# A nanobody against a phosphopantetheine-binding protein

The surface covered by this nanobody consists of two helices and an adjoining loop on a phosphopantetheine-binding protein from Pseudonocardiaceae. It mixes hydrophobic side chains with charged ones and exposed backbone groups. All structures and effects on binding described here are computed, and none has been measured in a laboratory.

Target sequence: MNTRDQVRLAWAEVLDVESVPDDVNFFELGGDSLLLIVLLERLNAFTERDLEAADLFQHSTVTAQVELLNSPETKRELVELGATNRRGLIGRARQGN

Starting nanobody: QVQLVESGGGVVQAGGSLRLSCAASGSTDNIIRMAWYRQAPGNVRRLVAAISRRLGITNYEDSVRGRFTISRDNAENTVSLQMNSLKPEDTAIYYCNVKELDVGLLATSRSWGQGTQVTVSS

Predicted complex (target, then binder):
Amino acid sequence: MNTRDQVRLAWAEVLDVESVPDDVNFFELGGDSLLLIVLLERLNAFTERDLEAADLFQHSTVTAQVELLNSPETKRELVELGATNRRGLIGRARQGN
Amino acid sequence: QVQLVESGGGVVQAGGSLRLSCAASGSTDNIIRMAWYRQAPGNVRRLVAAISRRLGITNYEDSVRGRFTISRDNAENTVSLQMNSLKPEDTAIYYCNVKELDVGLLATSRSWGQGTQVTVSS
């Protein structure tokens, strides 16, 4: 099952529908904050990433969440490394991407 | 607050099979995902297979797809990895992992086993 199918499955279960449009906002389909917490649990069960509620607020469509889940985590770490944190510098130099 | 105990590792000839088992104990109600990782000498720990707690949705690394099968027993909080058609490249320390989500705290956490050695000889 690919990432898009997994995200669609999670949305369909949470919203109690048979299928969901990929490019419509979760809250426009009847989602609310409690349902978002359930969605957070469902998505965290499918991925190695540790998703936070803020991720789902920022990425509020199936397509946006698929893109988030498929994006390289290293790029997010590099953005945070604008600070002088030694951990991030060592990680960048050692492993590349 | 989850403790993991792995078993089933060992030495096997190429083409052989092993079955790894991992039992989770303690406060297991928040487990949402169970997985096996492996670490070969000189490499980082990498995902081998995972299974979701609620729906049993599986994910496999491409190199083991069709040869390895992850399964779980919810009544005993046990996850197993059946490894068939083993290759020397499968030689590694295999680690059990669980992911938890505490809905009250909106916090994820991970627990790791101590690892079990799998050695595949030519």

Numbering runs sequentially along each chain, without an antibody scheme. The binder's CDR1 lies against target Glu41 to Glu48, CDR2 reaches Leu9, Glu13 and Phe46, and CDR3 spans the surface from Ile37 to Asp50. Every replacement is in the binder, and each variant is compared with the reference, the best design up to that point.

## A50R + L101Y

Predicted affinity falls sharply with A50R + L101Y. In the reference, binder Ala50 only grazes target Glu48, while Leu101 in CDR3 rests against target Glu41. The variant cannot be placed reliably on the target. Arginine might complement Glu48 in charge yet be too large for the site, but either replacement could be responsible.

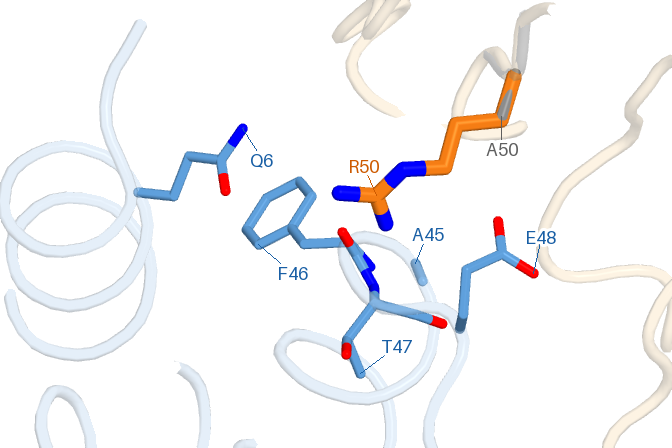
A50R overlaid on the reference pose near target Phe46, Thr47 and Glu48, with the old side chain gray, the new one orange and target residues blue. In every panel, a dashed line is a polar contact in that particular model; the discussion ignores those that don't recur across predictions.

## R33Q + R54E

The calculation strongly disfavors R33Q + R54E and finds no dependable binding geometry. Binder Arg33 normally forms a salt bridge with target Glu48 and hydrogen bonds to the backbone of Ala45 and Phe46. Binder Arg54 pairs with target Glu13, although it also lies near the positive Arg42. Removing both salt bridges and putting an acid beside Glu13 plausibly explains the loss, but the two effects cannot be separated.

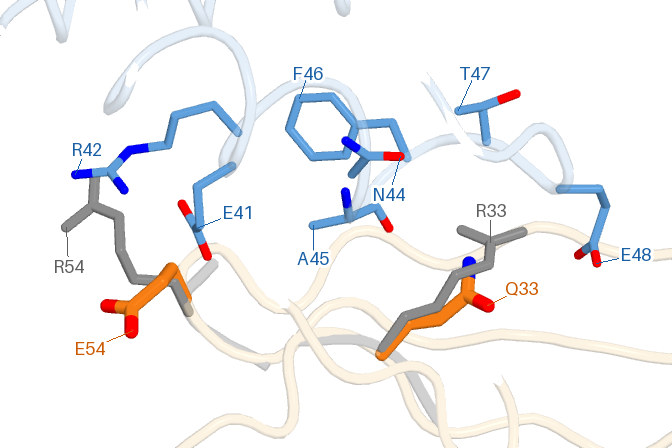
R33Q + R54E superimposed on the reference pose, with target Arg42, Ala45, Phe46 and Glu48.

## V103F

V103F leaves predicted affinity essentially unchanged. Binder Val103 in CDR3 hardly reaches target Ile37, whereas the larger phenylalanine packs against it. This added hydrophobic contact brings no clear benefit here, and the starting design remains the reference.

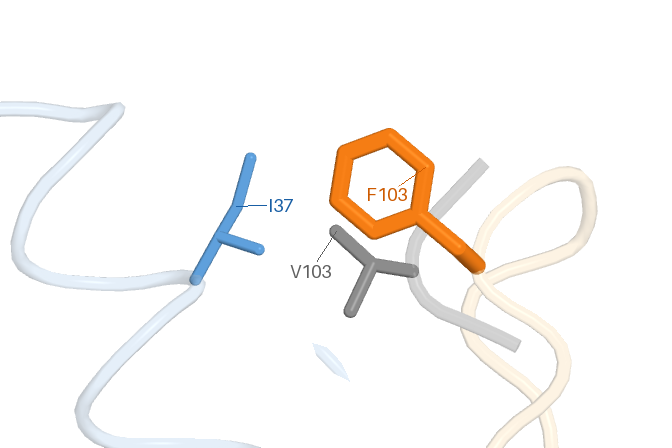
V103F beside target Ile37.

## T108S

With T108S, predicted affinity drops steeply. Binder Thr108 sits against target Asp50, and the serine variant has no trustworthy pose. Serine keeps the hydroxyl but lacks the methyl group, suggesting that threonine's branched shape matters for packing or for the conformation of CDR3.

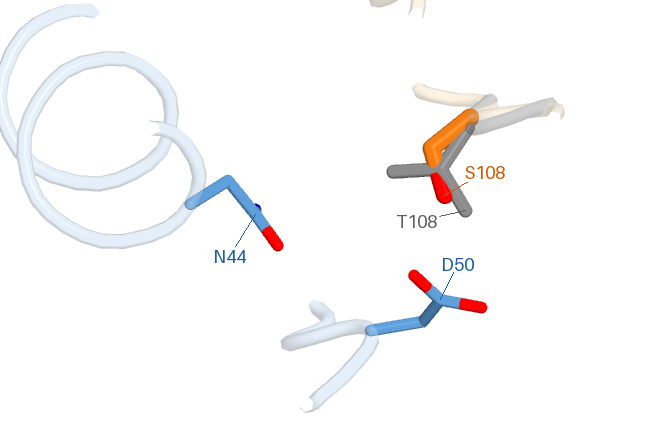
T108S overlaid on the reference pose near target Asn44 and Asp50.

## S52R

S52R is heavily disfavored by the calculation. The small binder Ser52 in CDR2 fits against target Ala45 and Phe46. With arginine, the position of the nanobody becomes uncertain, probably because this close approach leaves little room for a long, charged side chain.

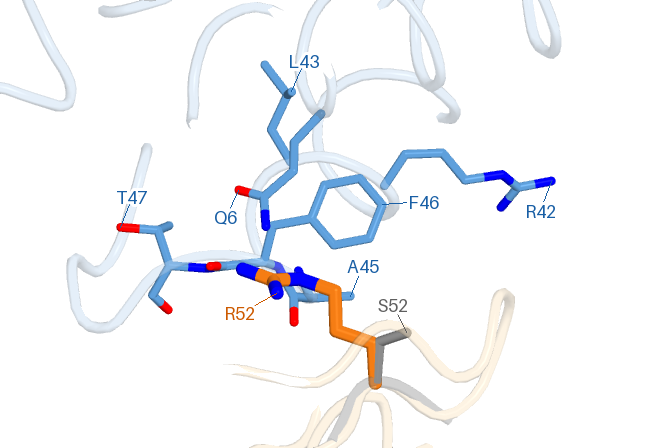
S52R modelled onto the reference pose near target Arg42, Ala45 and Phe46.

## R110H

Predicted affinity rises with R110H. Binder Arg110 forms salt bridges with target Glu48 and Asp50 and a hydrogen bond to the Glu48 backbone. Histidine exchanges these for a hydrogen bond to Asp50. The contacts alone do not explain the gain, though a compact ring may be easier to accommodate than a long, flexible chain. This variant becomes the reference.

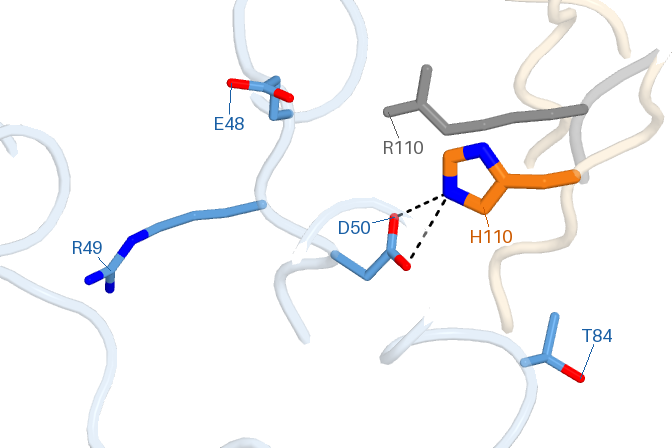
R110H with target Glu48, Arg49 and Asp50.

## I32D + H110R

The combination I32D + H110R causes a large fall in predicted affinity and leaves the complex poorly defined. Binder Ile32 lies against target Glu41, Asn44 and Ala45, so aspartate would replace hydrophobic packing with a negative charge near another acid. Restoring Arg110 also undoes the previous gain. Because the starting design binds in the model with that arginine, Asp32 is the likelier cause of the lost pose.

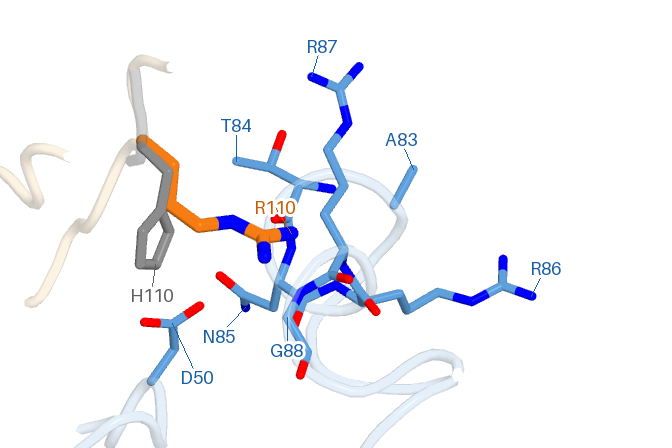
H110R superimposed on the reference pose near target Asp50, Thr84 and Arg86.

## T108N

T108N lowers predicted affinity markedly. No convincing arrangement replaces the one in which binder Thr108 meets target Asp50. Asparagine can donate hydrogen bonds, as serine can, so both results suggest that polarity cannot substitute for threonine's shape.

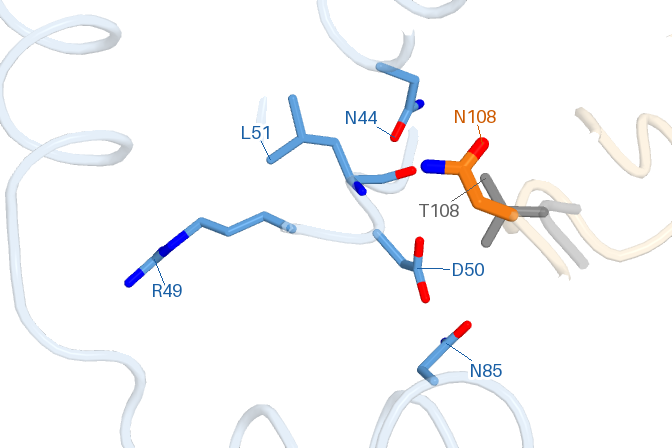
T108N overlaid on the reference pose near target Asn44, Asp50 and Leu51.

## R54P + K99H

The calculation weighs heavily against R54P + K99H, with no reliable pose. Binder Lys99 in CDR3 forms hydrogen bonds to the backbone of target Asn44, Thr47 and Arg49, plus a salt bridge with Asp50. The shorter, mostly neutral histidine is unlikely to reproduce this network. Proline also removes the binder's salt bridge from Arg54 to target Glu13 and may distort CDR2, so the cause remains ambiguous.

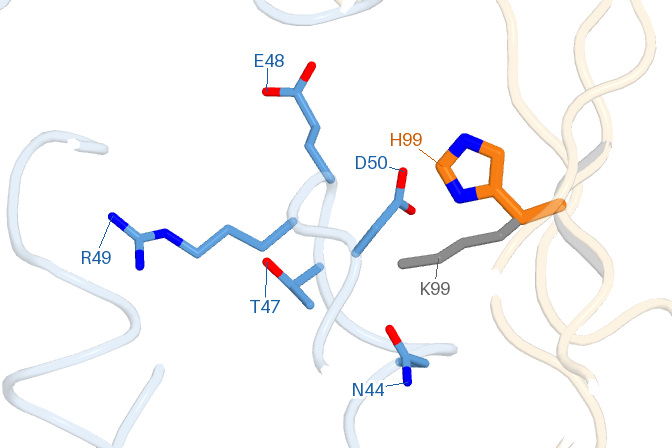
K99H modelled onto the reference pose among target Asn44, Thr47, Arg49 and Asp50.

## L101F + V103F

Predicted affinity rises substantially with L101F + V103F. Binder Leu101 touches target Glu41, and Phe101 extends that contact to Leu40. Binder Val103 has no persistent partner, whereas Phe103 lies against target Ile37 and Glu41. Elsewhere, binder Thr108 gains contact with target Asn44, and binder Arg33 loses its hydrogen bond to the Ala45 backbone.

The two rings appear to cover the helix's hydrophobic side chains and the aliphatic part of Glu41 more fully. V103F alone was neutral in the starting design, but L101F is not tested alone, so the gain belongs to the pair. Both join His110 in the new reference.

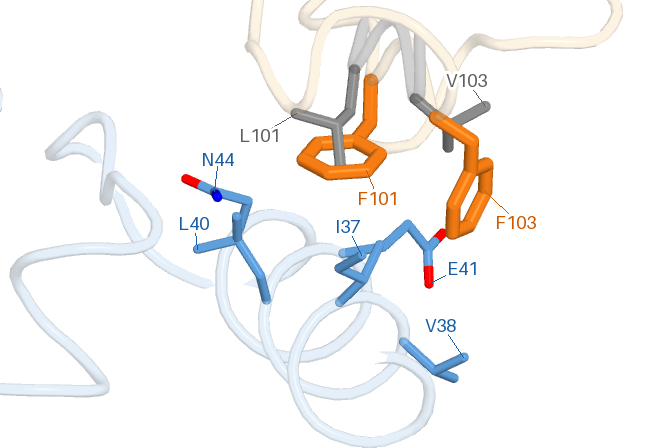
L101F + V103F against target Ile37, Leu40 and Glu41.

## L55A

The calculation is about indifferent to L55A. Binder Leu55 touches target Leu9, and alanine makes no lasting contact. This hydrophobic pairing therefore seems to contribute little. The reference keeps leucine.

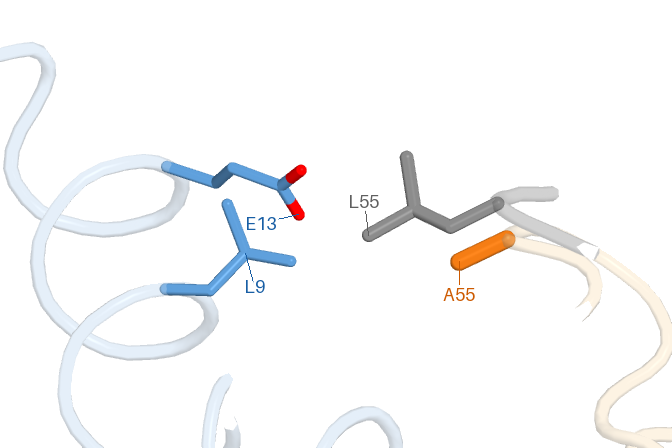
L55A near target Leu9 and Glu13.

## I57A + T108R

I57A + T108R brings a steep decline in predicted affinity. Binder Ile57 contacts target Gln6 and Phe46, while alanine retains only Phe46. Binder Arg108 still touches target Asn44 and Asp50, but trades threonine's hydrogen bond to Asp50 for contact with Leu51 and a bond to its backbone. Binder Phe103 also gains target Val38, and binder Leu47 loses target Glu48.

The new contacts evidently fail to compensate. The result fits a preference for threonine at 108, although reduced packing at 57 may contribute.

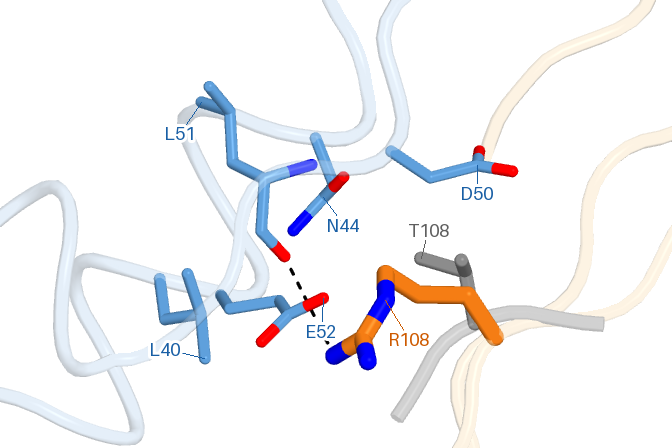
T108R with target Asn44, Asp50 and Leu51.

## F101N

F101N is strongly disfavored by the calculation. Asparagine retains contact with target Glu41 but loses the one that binder Phe101 makes with Leu40, and the nanobody shifts on the target. A small polar amide apparently cannot supply the hydrophobic surface that helps seat CDR3.

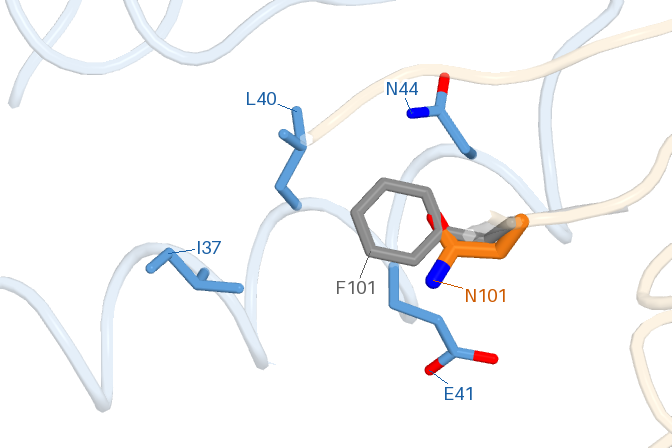
F101N near target Leu40, Glu41 and Asn44.

## K99R

Predicted affinity falls a long way with K99R, and no well-defined complex emerges. Arginine preserves the positive charge with which binder Lys99 meets target Asp50. Its broad, flat guanidinium group, however, probably fits poorly where lysine's compact ammonium group bonds to the backbone of target Asn44, Thr47 and Arg49.

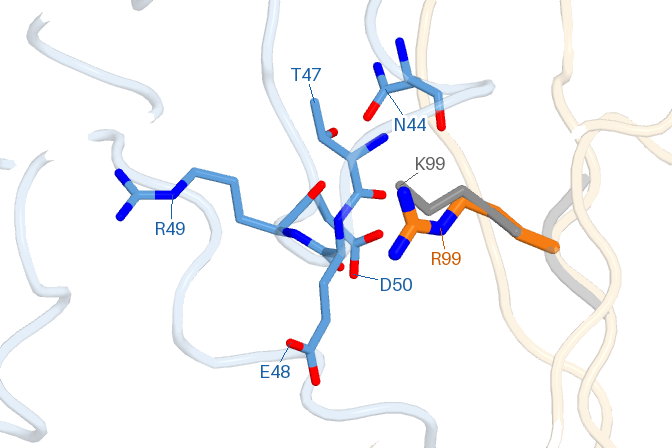
K99R overlaid on the reference pose among target Asn44, Thr47, Arg49 and Asp50.

## K99Y

For K99Y, the computed loss of affinity is large. The model cannot settle on a placement for the nanobody. Tyrosine is bulky and uncharged, so it cannot form the salt bridge to target Asp50, and its hydroxyl is unlikely to replace lysine's bonds to the target backbone.

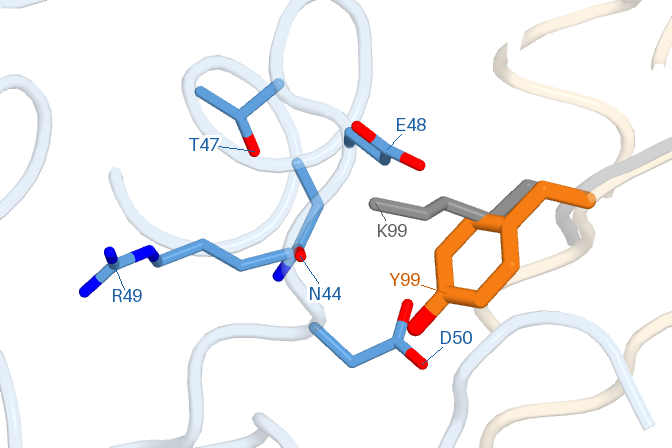
K99Y superimposed on the reference pose near target Asn44, Thr47 and Asp50.

## K99R + L106I

K99R + L106I is also far less favored by the calculation than the reference, with no credible pose. Binder Leu106 rests on target Ile37, and isoleucine would offer similar chemistry with different branching. Since K99R alone produces the same kind of loss, this variant reveals little about position 106.

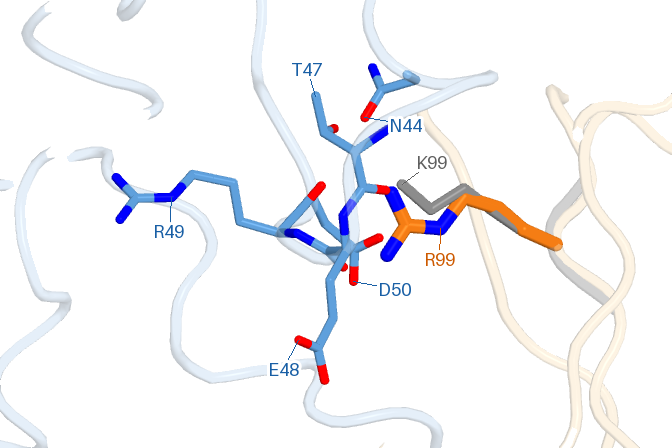
K99R modelled onto the reference pose beside target Asn44, Arg49 and Asp50.

## F103I

Predicted affinity falls with F103I. Isoleucine keeps the contact with target Ile37 but loses the one that binder Phe103 makes with Glu41. Binder Arg33 regains its hydrogen bond to the target's Ala45 backbone, while binder Thr108 loses its bond to Asp50. Alongside Phe101, a ring that spans both helix residues seems preferable, even though Phe103 gave no advantage in the starting design.

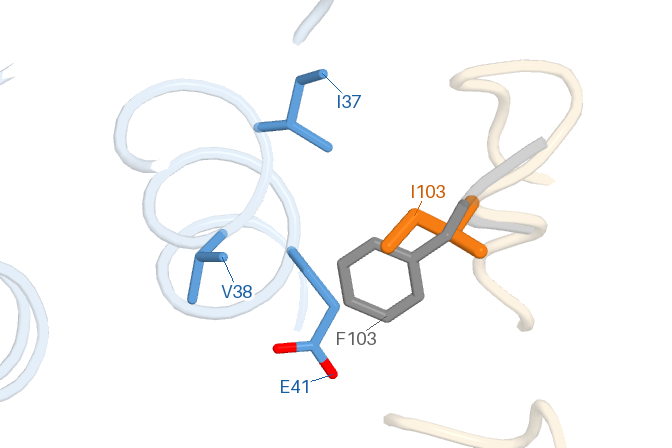
F103I beside target Ile37, Val38 and Glu41.

## What the target asks of a binder

The best design carries L101F + V103F + R110H. Its predicted affinity is far above that of the starting nanobody, and its interface is modelled with confidence.

Final sequence: QVQLVESGGGVVQAGGSLRLSCAASGSTDNIIRMAWYRQAPGNVRRLVAAISRRLGITNYEDSVRGRFTISRDNAENTVSLQMNSLKPEDTAIYYCNVKEFDFGLLATSHSWGQGTQVTVSS

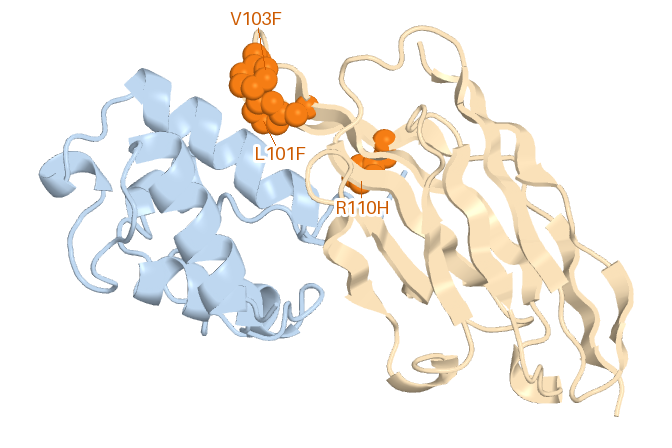
The final complex, with the target pale blue, the binder pale orange and side chains that differ from the start shown as orange spheres.

The predictions favor two kinds of recognition by CDR3. Against the target helix bearing Ile37, Leu40 and Glu41, they favor phenylalanines together at binder positions 101 and 103. At the end of that helix and the following loop, they favor binder Lys99 for the backbone groups and Asp50, with Thr108 and His110 also bonding to Asp50.

Outside CDR3, the calculation prefers serine to arginine at binder position 52, against target Ala45 and Phe46, while Leu55 appears dispensable. Binder Ile32, Arg33, Arg54 and Ile57 are reasonable to retain, although they are changed only in pairs of replacements.

The changes to avoid, on these predictions, are a small polar residue at 101, bulk at 52 and substitutes for Lys99 or Thr108, even conservative ones. An extra salt bridge or contact does not by itself raise predicted affinity, and the shape of a side chain appears to matter as much as its charge.